# Minibinder variants against a Bacteroidota DUF433 domain-containing protein

Target sequence: MNQFTAITVHPEIQDGAPVFSGTRIRIETFCDFLRIGVSVNEFLREFPSITRDQALEVYDLVKRKYTPDQMAELAGGPGSNLQAGEGRMFAAA

Starting binder: SFDPEEDAKNGKISKETVLELWSELKEIIESGAPYKEKKKAALYLLLALKLLPEALEDYAEEFKKAIRYVLQ

This is the structural model for those sequences.
Amino acid sequence: MNQFTAITVHPEIQDGAPVFSGTRIRIETFCDFLRIGVSVNEFLREFPSITRDQALEVYDLVKRKYTPDQMAELAGGPGSNLQAGEGRMFAAA
Amino acid sequence: SFDPEEDAKNGKISKETVLELWSELKEIIESGAPYKEKKKAALYLLLALKLLPEALEDYAEEFKKAIRYVLQ
């Protein structure tokens, strides 16, 4: 139920590129539109299948300088209930 | 060249330039070209429509159809 529900990674969708959930629209496309000066509102008019909440969630990641590959890792990591890494069980402590 | 950001910065986006490129852009979009090249073509069309809405009025529907074709 977390902050990355707007992004789906699936091997059969756009060759595994991250997309807006429920669509085939690549996250990279949104990033490119922003780079050339297309606003979020203009983008949503072109792709009405994307919700404003989805776009704003990804926009926040863009502002934090996440790349599409990094966003894919956040959304398509080894399951949403996986630990951040084995290091937290460090044993040292 | 059809790099939208570079062409806009250099003042190269005009009705004549866009229409001279349209057949090449359409061919790229309809081909088996890599997604990155198809996307650049689509973004060029989108930027052209944004900068020249009246000059390209008669082509807007056809350009938007091509843009959506690439980006779905």
């Amino acid at each position: 139920m977390n902050q990355f529900t707007a992004i789906t990674v699936h091997p059969e969708i756009q060759d595994g590129a991250p997309v807006f959930s429920g669509t085939r629209i690549r996250i990279e496309t949104f990033c490119d539109f922003l780079r050339i000066g297309v606003s979020v509102n203009e983008f949503l008019r072109e792709f009405p299948s994307i919700t404003r909440d989805q776009a704003l969630e990804v926009y926040d990641l863009v502002k934090r300088k996440y790349t599409p590959d990094q966003m894919a890792e956040l959304a398509g990591g080894p399951g949403s209930n996986l630990q951040a890494g084995e290091g937290r069980m460090f044993a040292a402590a | 060249s059809f790099d939208p950001e570079e062409d806009a910065k250099n003042g190269k986006i005009s009705k004549e330039t866009v229409l001279e490129l349209w057949s090449e852009l359409k061919e790229i979009i309809e081909s088996g070209a890599p997604y990155k090249e198809k996307k650049k073509a689509a973004l060029y069309l989108l930027l052209a429509l944004k900068l020249l809405p009246e000059a390209l009025e008669d082509y807007a529907e056809e350009f938007k159809k091509a843009i959506r074709y690439v980006l779905q």

All structures and binding outcomes here are computed predictions, with none measured in an assay.

## 1. S23D/K39E

S23D/K39E improves predicted binding. Binder position 23, on helix 2, makes no lasting target contact as either residue. On helix 3, K39 forms salt bridges with target E28 and D32. E39 puts a like charge beside both, but it hydrogen bonds to target T29 and rests against D32, while binder K36 gains a salt bridge to E28. These gains may offset the repulsion, though neither mutation can be credited alone. This variant becomes the incumbent, the design on which further mutations are made.

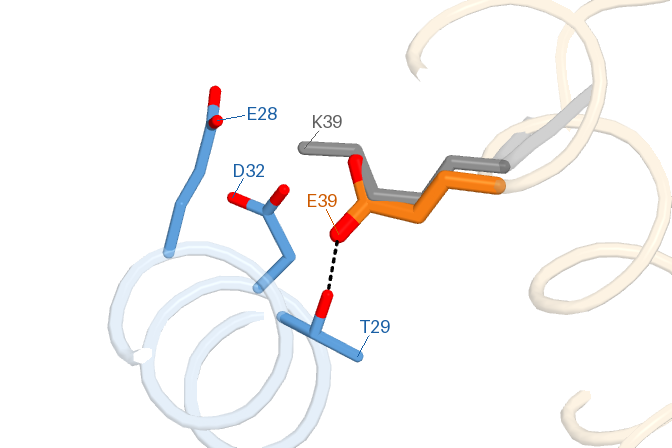
K39E with target E28, T29 and D32, showing the old side chain in gray, the new one in orange and target residues in blue. In every panel, a dashed line is a polar contact in that particular model; the text goes by what most predictions agree on, which may be fewer bonds.

## 2. L47Y

L47Y is likely a major setback. L47, on binder helix 3, only grazes target I36. With tyrosine there, the complex cannot be modelled reliably, so no new contacts are available to explain the loss. The incumbent stays.

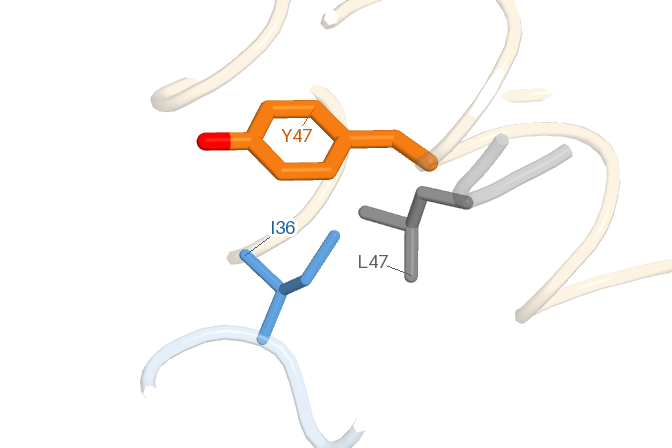
L47Y beside target I36.

## 3. D23S/L47Y

Our calculations indicate that D23S/L47Y strongly disfavors complex formation. Binder D23 has no stable target contact to lose, and replacing the leucine next to target I36 again leaves the binding mode uncertain. Restoring serine at 23 does not rescue the tyrosine, and neither mutation is kept.

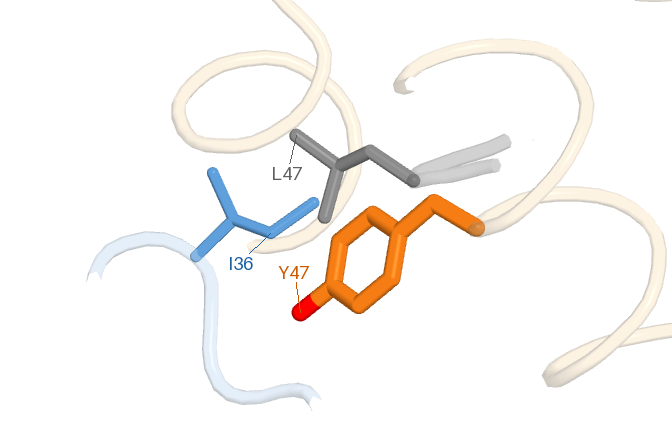
The L47Y mutation of this pair, with target I36.

## 4. L47F/K50T

With L47F/K50T, the binder's predicted hold on the target loosens sharply. Binder K50 hydrogen bonds to the backbone of target G37 and forms a salt bridge with E42. Threonine is uncharged and probably too short for either role. The variant has no dependable placement, and the ring at 47 may share the blame. Both mutations are dropped.

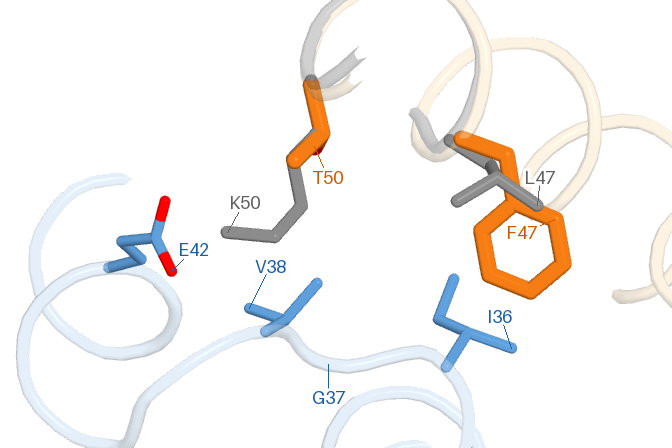
L47F/K50T overlaid on the incumbent's pose, with target I36, G37, V38 and E42.

## 5. E5D/R68W

If the binder carries E5D/R68W, it is expected to bind less strongly. On binder helix 1, D5 keeps the salt bridge to target R35 but loses the longer glutamate's packing against R35 and I36. On helix 4, W68 trades a salt bridge with target E46 for glancing contact with E46 and F47. Binder E39 and L43 also lose packing against target D32 and I36, respectively. Either mutation could be responsible, and the incumbent stands.

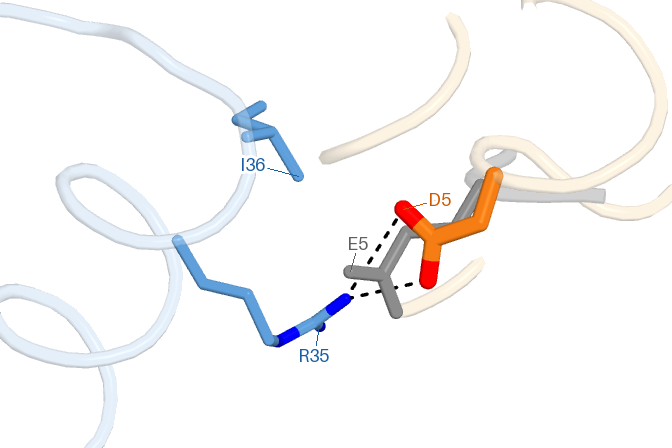
E5D with target R35 and I36.

## 6. L71F

L71F has essentially no effect on predicted binding. On binder helix 4, L71 lies against target I25 and F47, whereas F71 meets T29, F33 and F47. Binder L47 and K50 gain packing against target I36 and V38, while E39 and L43 lose theirs against D32 and I36. The gains and losses appear to cancel, and the incumbent keeps leucine.

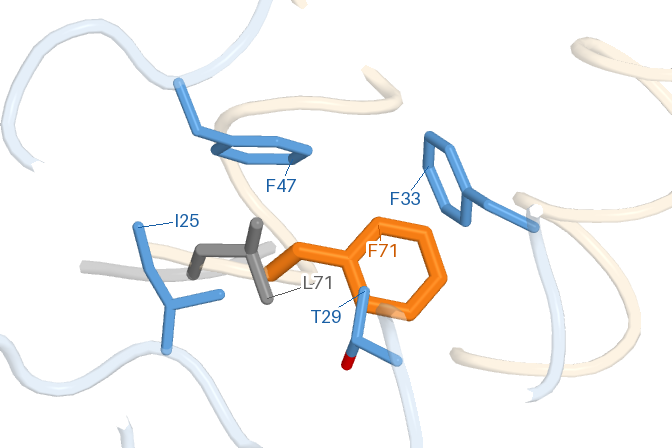
L71F among target I25, T29, F33 and F47.

## 7. L71W

L71W is likely a severe setback. The binder's leucine nestles against target I25 and F47, but tryptophan yields no convincing complex. Since phenylalanine is tolerated, the larger double ring may exceed the room in this hydrophobic patch. The mutation is discarded.

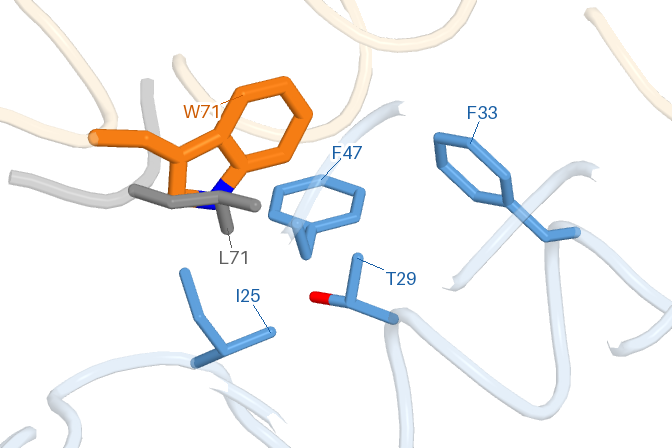
L71W among target I25, T29, F33 and F47.

## 8. E39H/I67F

Our calculations indicate that E39H/I67F is roughly neutral toward complex formation. Binder H39 removes the like charge and hydrogen bonds to target D32 while still lying against it. On helix 4, I67 skims target F33 and F47, whereas F67 leans on E46.

Binder L47 and K50 gain packing against target I36 and V38, but K36 loses its salt bridge to E28 and L43 its packing against I36. Any relief from repulsion may be spent on those losses. The incumbent is unchanged.

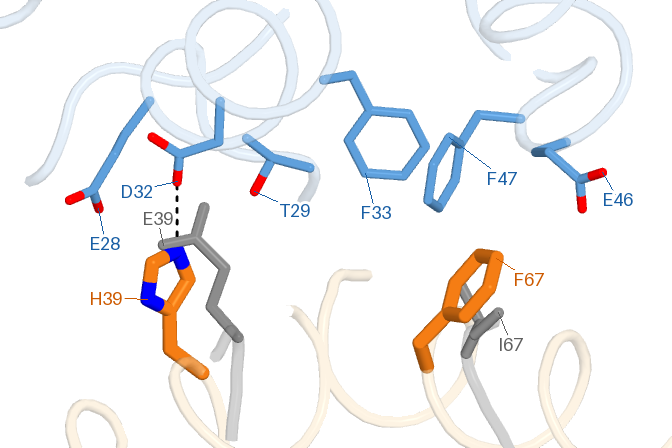
E39H/I67F with target E28, T29, D32, F33, E46 and F47.

## 9. Y35T

With Y35T, the modelled hold on the target loosens greatly. Y35, on binder helix 3, lies against target R26 and hydrogen bonds to T29. Threonine also has a hydroxyl, but probably lacks the reach and flat surface these contacts need. The binder can no longer be placed with confidence, and Y35 stays.

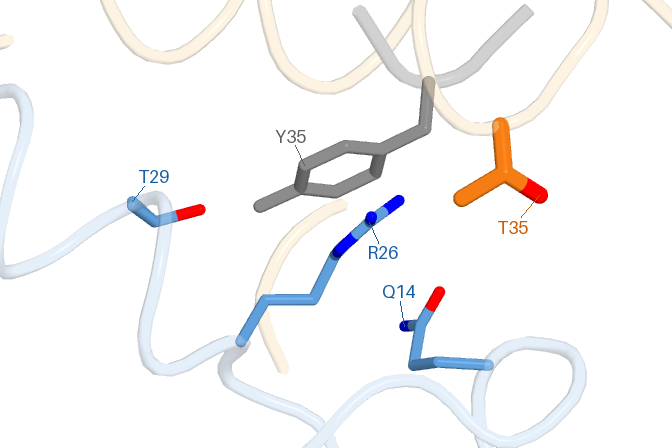
Y35T with target Q14, R26 and T29.

## 10. E39I/R68K

If given E39I/R68K, the binder is predicted to bind far less strongly. Isoleucine cannot reproduce binder E39's hydrogen bond to target T29, and it brings a nonpolar group toward E28 and D32. Lysine retains the charge of binder R68 but may reach target E46 less well. With no trustworthy model of the complex, both explanations remain tentative. Neither mutation is kept.

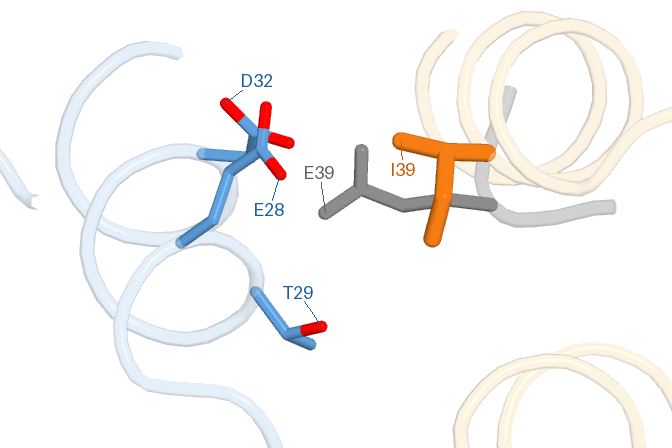
E39I with target E28, T29 and D32.

## 11. E39D/R68G

E39D/R68G greatly weakens predicted binding and leaves no clear binding mode. Binder D39 keeps the negative charge on a shorter side chain, which may miss target T29. G68 cannot form the salt bridge to target E46 and may also destabilize helix 4. The two effects cannot be separated, and the incumbent remains.

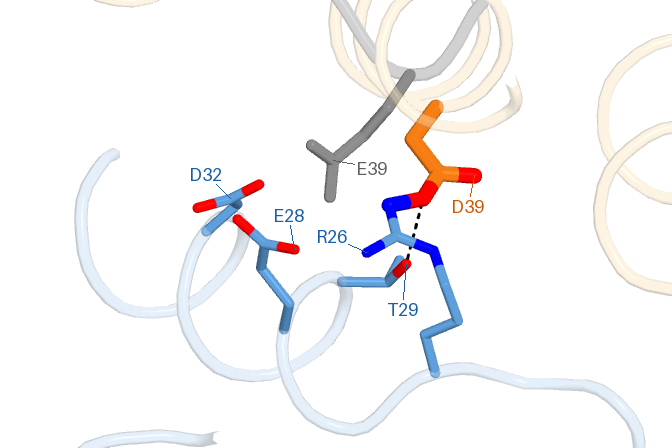
E39D with target R26, E28, T29 and D32.

## 12. K36S/L43R

K36S/L43R is likely a large setback. On the incumbent's helix 3, K36 pairs with target E28 and D32, and L43 sits against D32, F33 and I36. Serine gives up the charge pairing, while arginine brings a charge to a largely hydrophobic spot. Either could explain why no reliable complex emerges, and both are rejected.

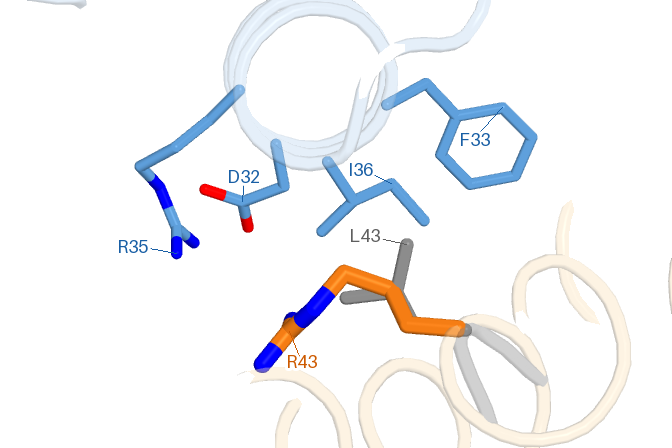
L43R overlaid on the incumbent's pose, with target D32, F33, R35 and I36.

## 13. Y35N/K64A

Our calculations indicate that Y35N/K64A strongly disfavors complex formation. The binder loses the tyrosine that meets target R26 and T29, along with a helix 4 lysine that lies against target E46 and forms a salt bridge with it. Its placement becomes uncertain. This fits the need for Y35 suggested by variant 9, although K64A may contribute. The incumbent stays.

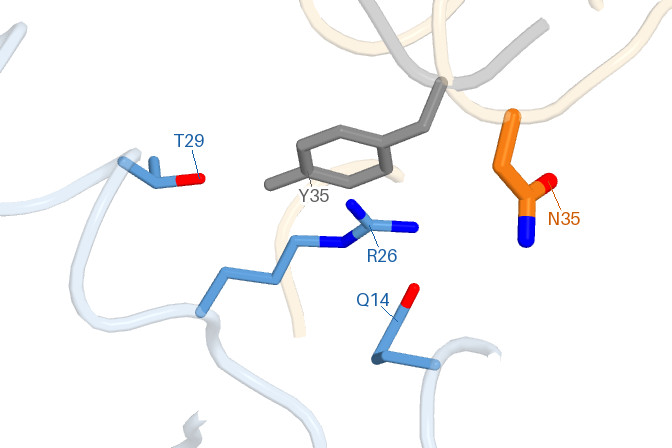
Y35N overlaid on the incumbent's pose, with target Q14, R26 and T29.

## 14. E5D/I67L

With E5D/I67L, the computed hold on the target loosens. Binder D5 again keeps the salt bridge to target R35 while giving up packing against R35 and I36. Binder I67 brushes target F33 and F47, and L67 brushes only F47. Binder L47 gains packing against I36. Both variants containing E5D fare worse, hinting that glutamate's length matters, but neither tests it alone. The pair is not carried forward.

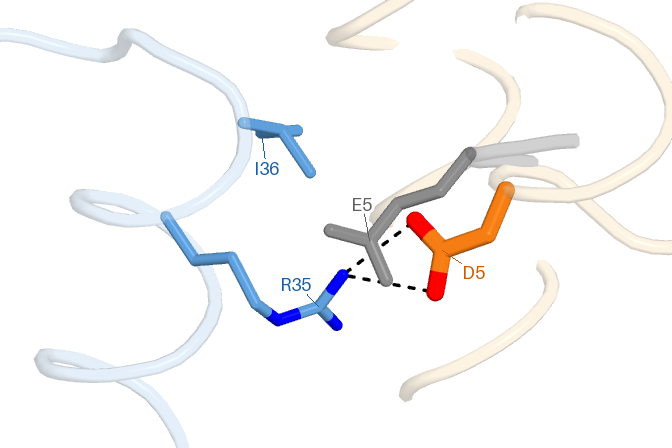
The E5D mutation of this pair, with target R35 and I36.

## 15. E39M/L71F

If the binder takes E39M/L71F, it is expected to bind less strongly. Binder M39 loses the hydrogen bond to target T29 and makes only faint contact with E28 and D32. F71 shifts from leucine's partners, target I25 and F47, to T29, F33 and F47, and binder L43 loses packing against I36. Because L71F alone is neutral on this incumbent, methionine is the probable cause, perhaps for lack of polar contacts. Neither mutation is retained.

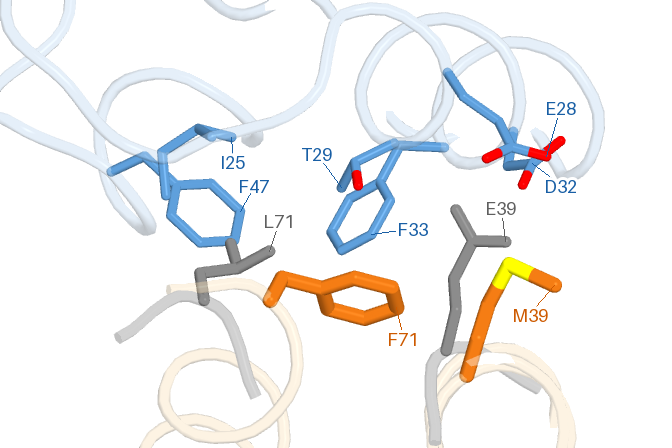
E39M/L71F with target I25, E28, T29, D32, F33 and F47.

## 16. E39K/L47Y

E39K/L47Y greatly improves predicted binding and becomes the incumbent. Binder K39 replaces like-charge contacts with salt bridges to target E28 and D32, as in the starting design. Y47 packs against target I36, which leucine only grazes, and hydrogen bonds to R35. Binder K50 gains packing against target V38. Some contacts lapse: binder Y35's hydrogen bond to T29, K36's salt bridge to E28 and L43's packing against F33.

This design differs from variant 2 only at position 39, so the same tyrosine fares very badly with E39 and very well with K39. Lysine may seat helix 3 in a way that gives the ring room.

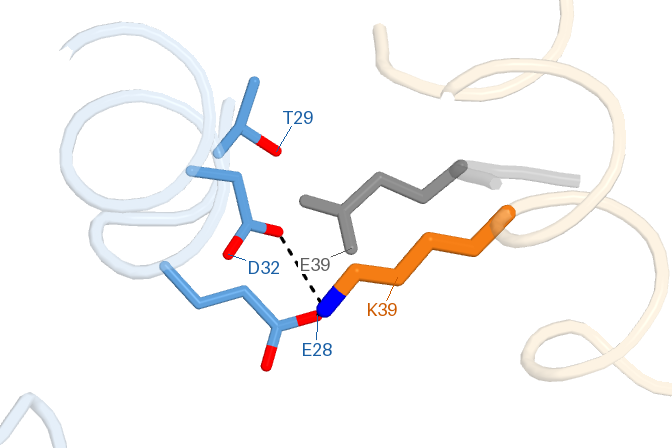
E39K with target E28, T29 and D32.

## 17. L71F

L71F is likely an improvement on this incumbent, and it is kept. Binder L71 now already contacts target T29, F33 and F47, and F71 has the same partners. Its broader ring may fit more closely against the two target phenylalanines, though the contacts alone do not explain the gain. The same mutation is neutral in variant 6, so its value appears to depend on binder positions 39 and 47.

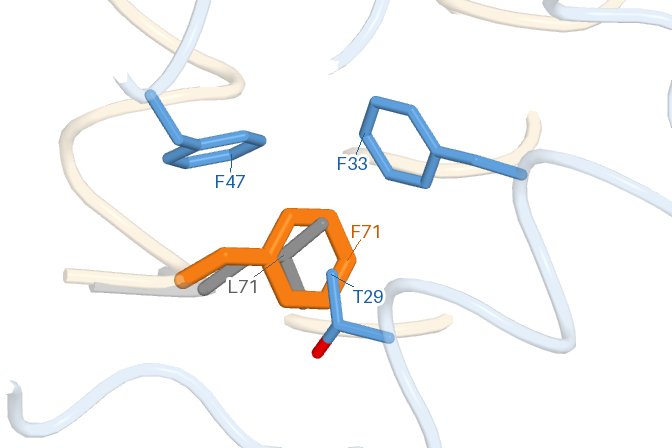
L71F with target T29, F33 and F47.

## The final design

The best design is variant 17, which carries S23D/L47Y/L71F relative to the start and is predicted to bind far better.

Final binder: SFDPEEDAKNGKISKETVLELWDELKEIIESGAPYKEKKKAALYLLYALKLLPEALEDYAEEFKKAIRYVFQ

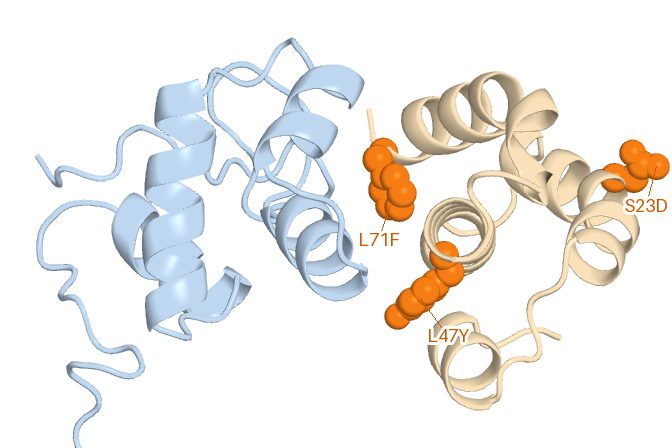
The final complex, with the target in pale blue, the binder in pale orange and side chains that differ from the start as orange spheres.

## What this target wants from a binder

The predictions favor a hydrophobic center supplied by binder helices 3 and 4. Binder L43, L46 and Y47 together cover target F33, I36 and V38, while F71 meets T29, F33 and F47. Binder Y35 supplies a ring and a hydrogen bond at target R26, and the terminal Q72 rests against target I25 and F47.

Around this center, they favor long side chains of complementary charge. Binder K39 pairs with target E28 and D32, K50 with E42, K64 and R68 with E46, and E5 with R35. K50 also hydrogen bonds to the backbone of target G37. Support for E5, K50, K64 and R68 comes from contacts and paired mutations, so their individual importance is less certain.

The predictions argue against a small residue at binder position 35, tryptophan at 71, and an aromatic residue at 47 alongside E39. Pairs that put arginine at 43, shorten E5 or K50, or replace K64 or R68 also fare poorly. All of these losses are relative to the E39-containing incumbent, and positions 39, 47 and 71 are best judged together: the favored combination is lysine, tyrosine and phenylalanine.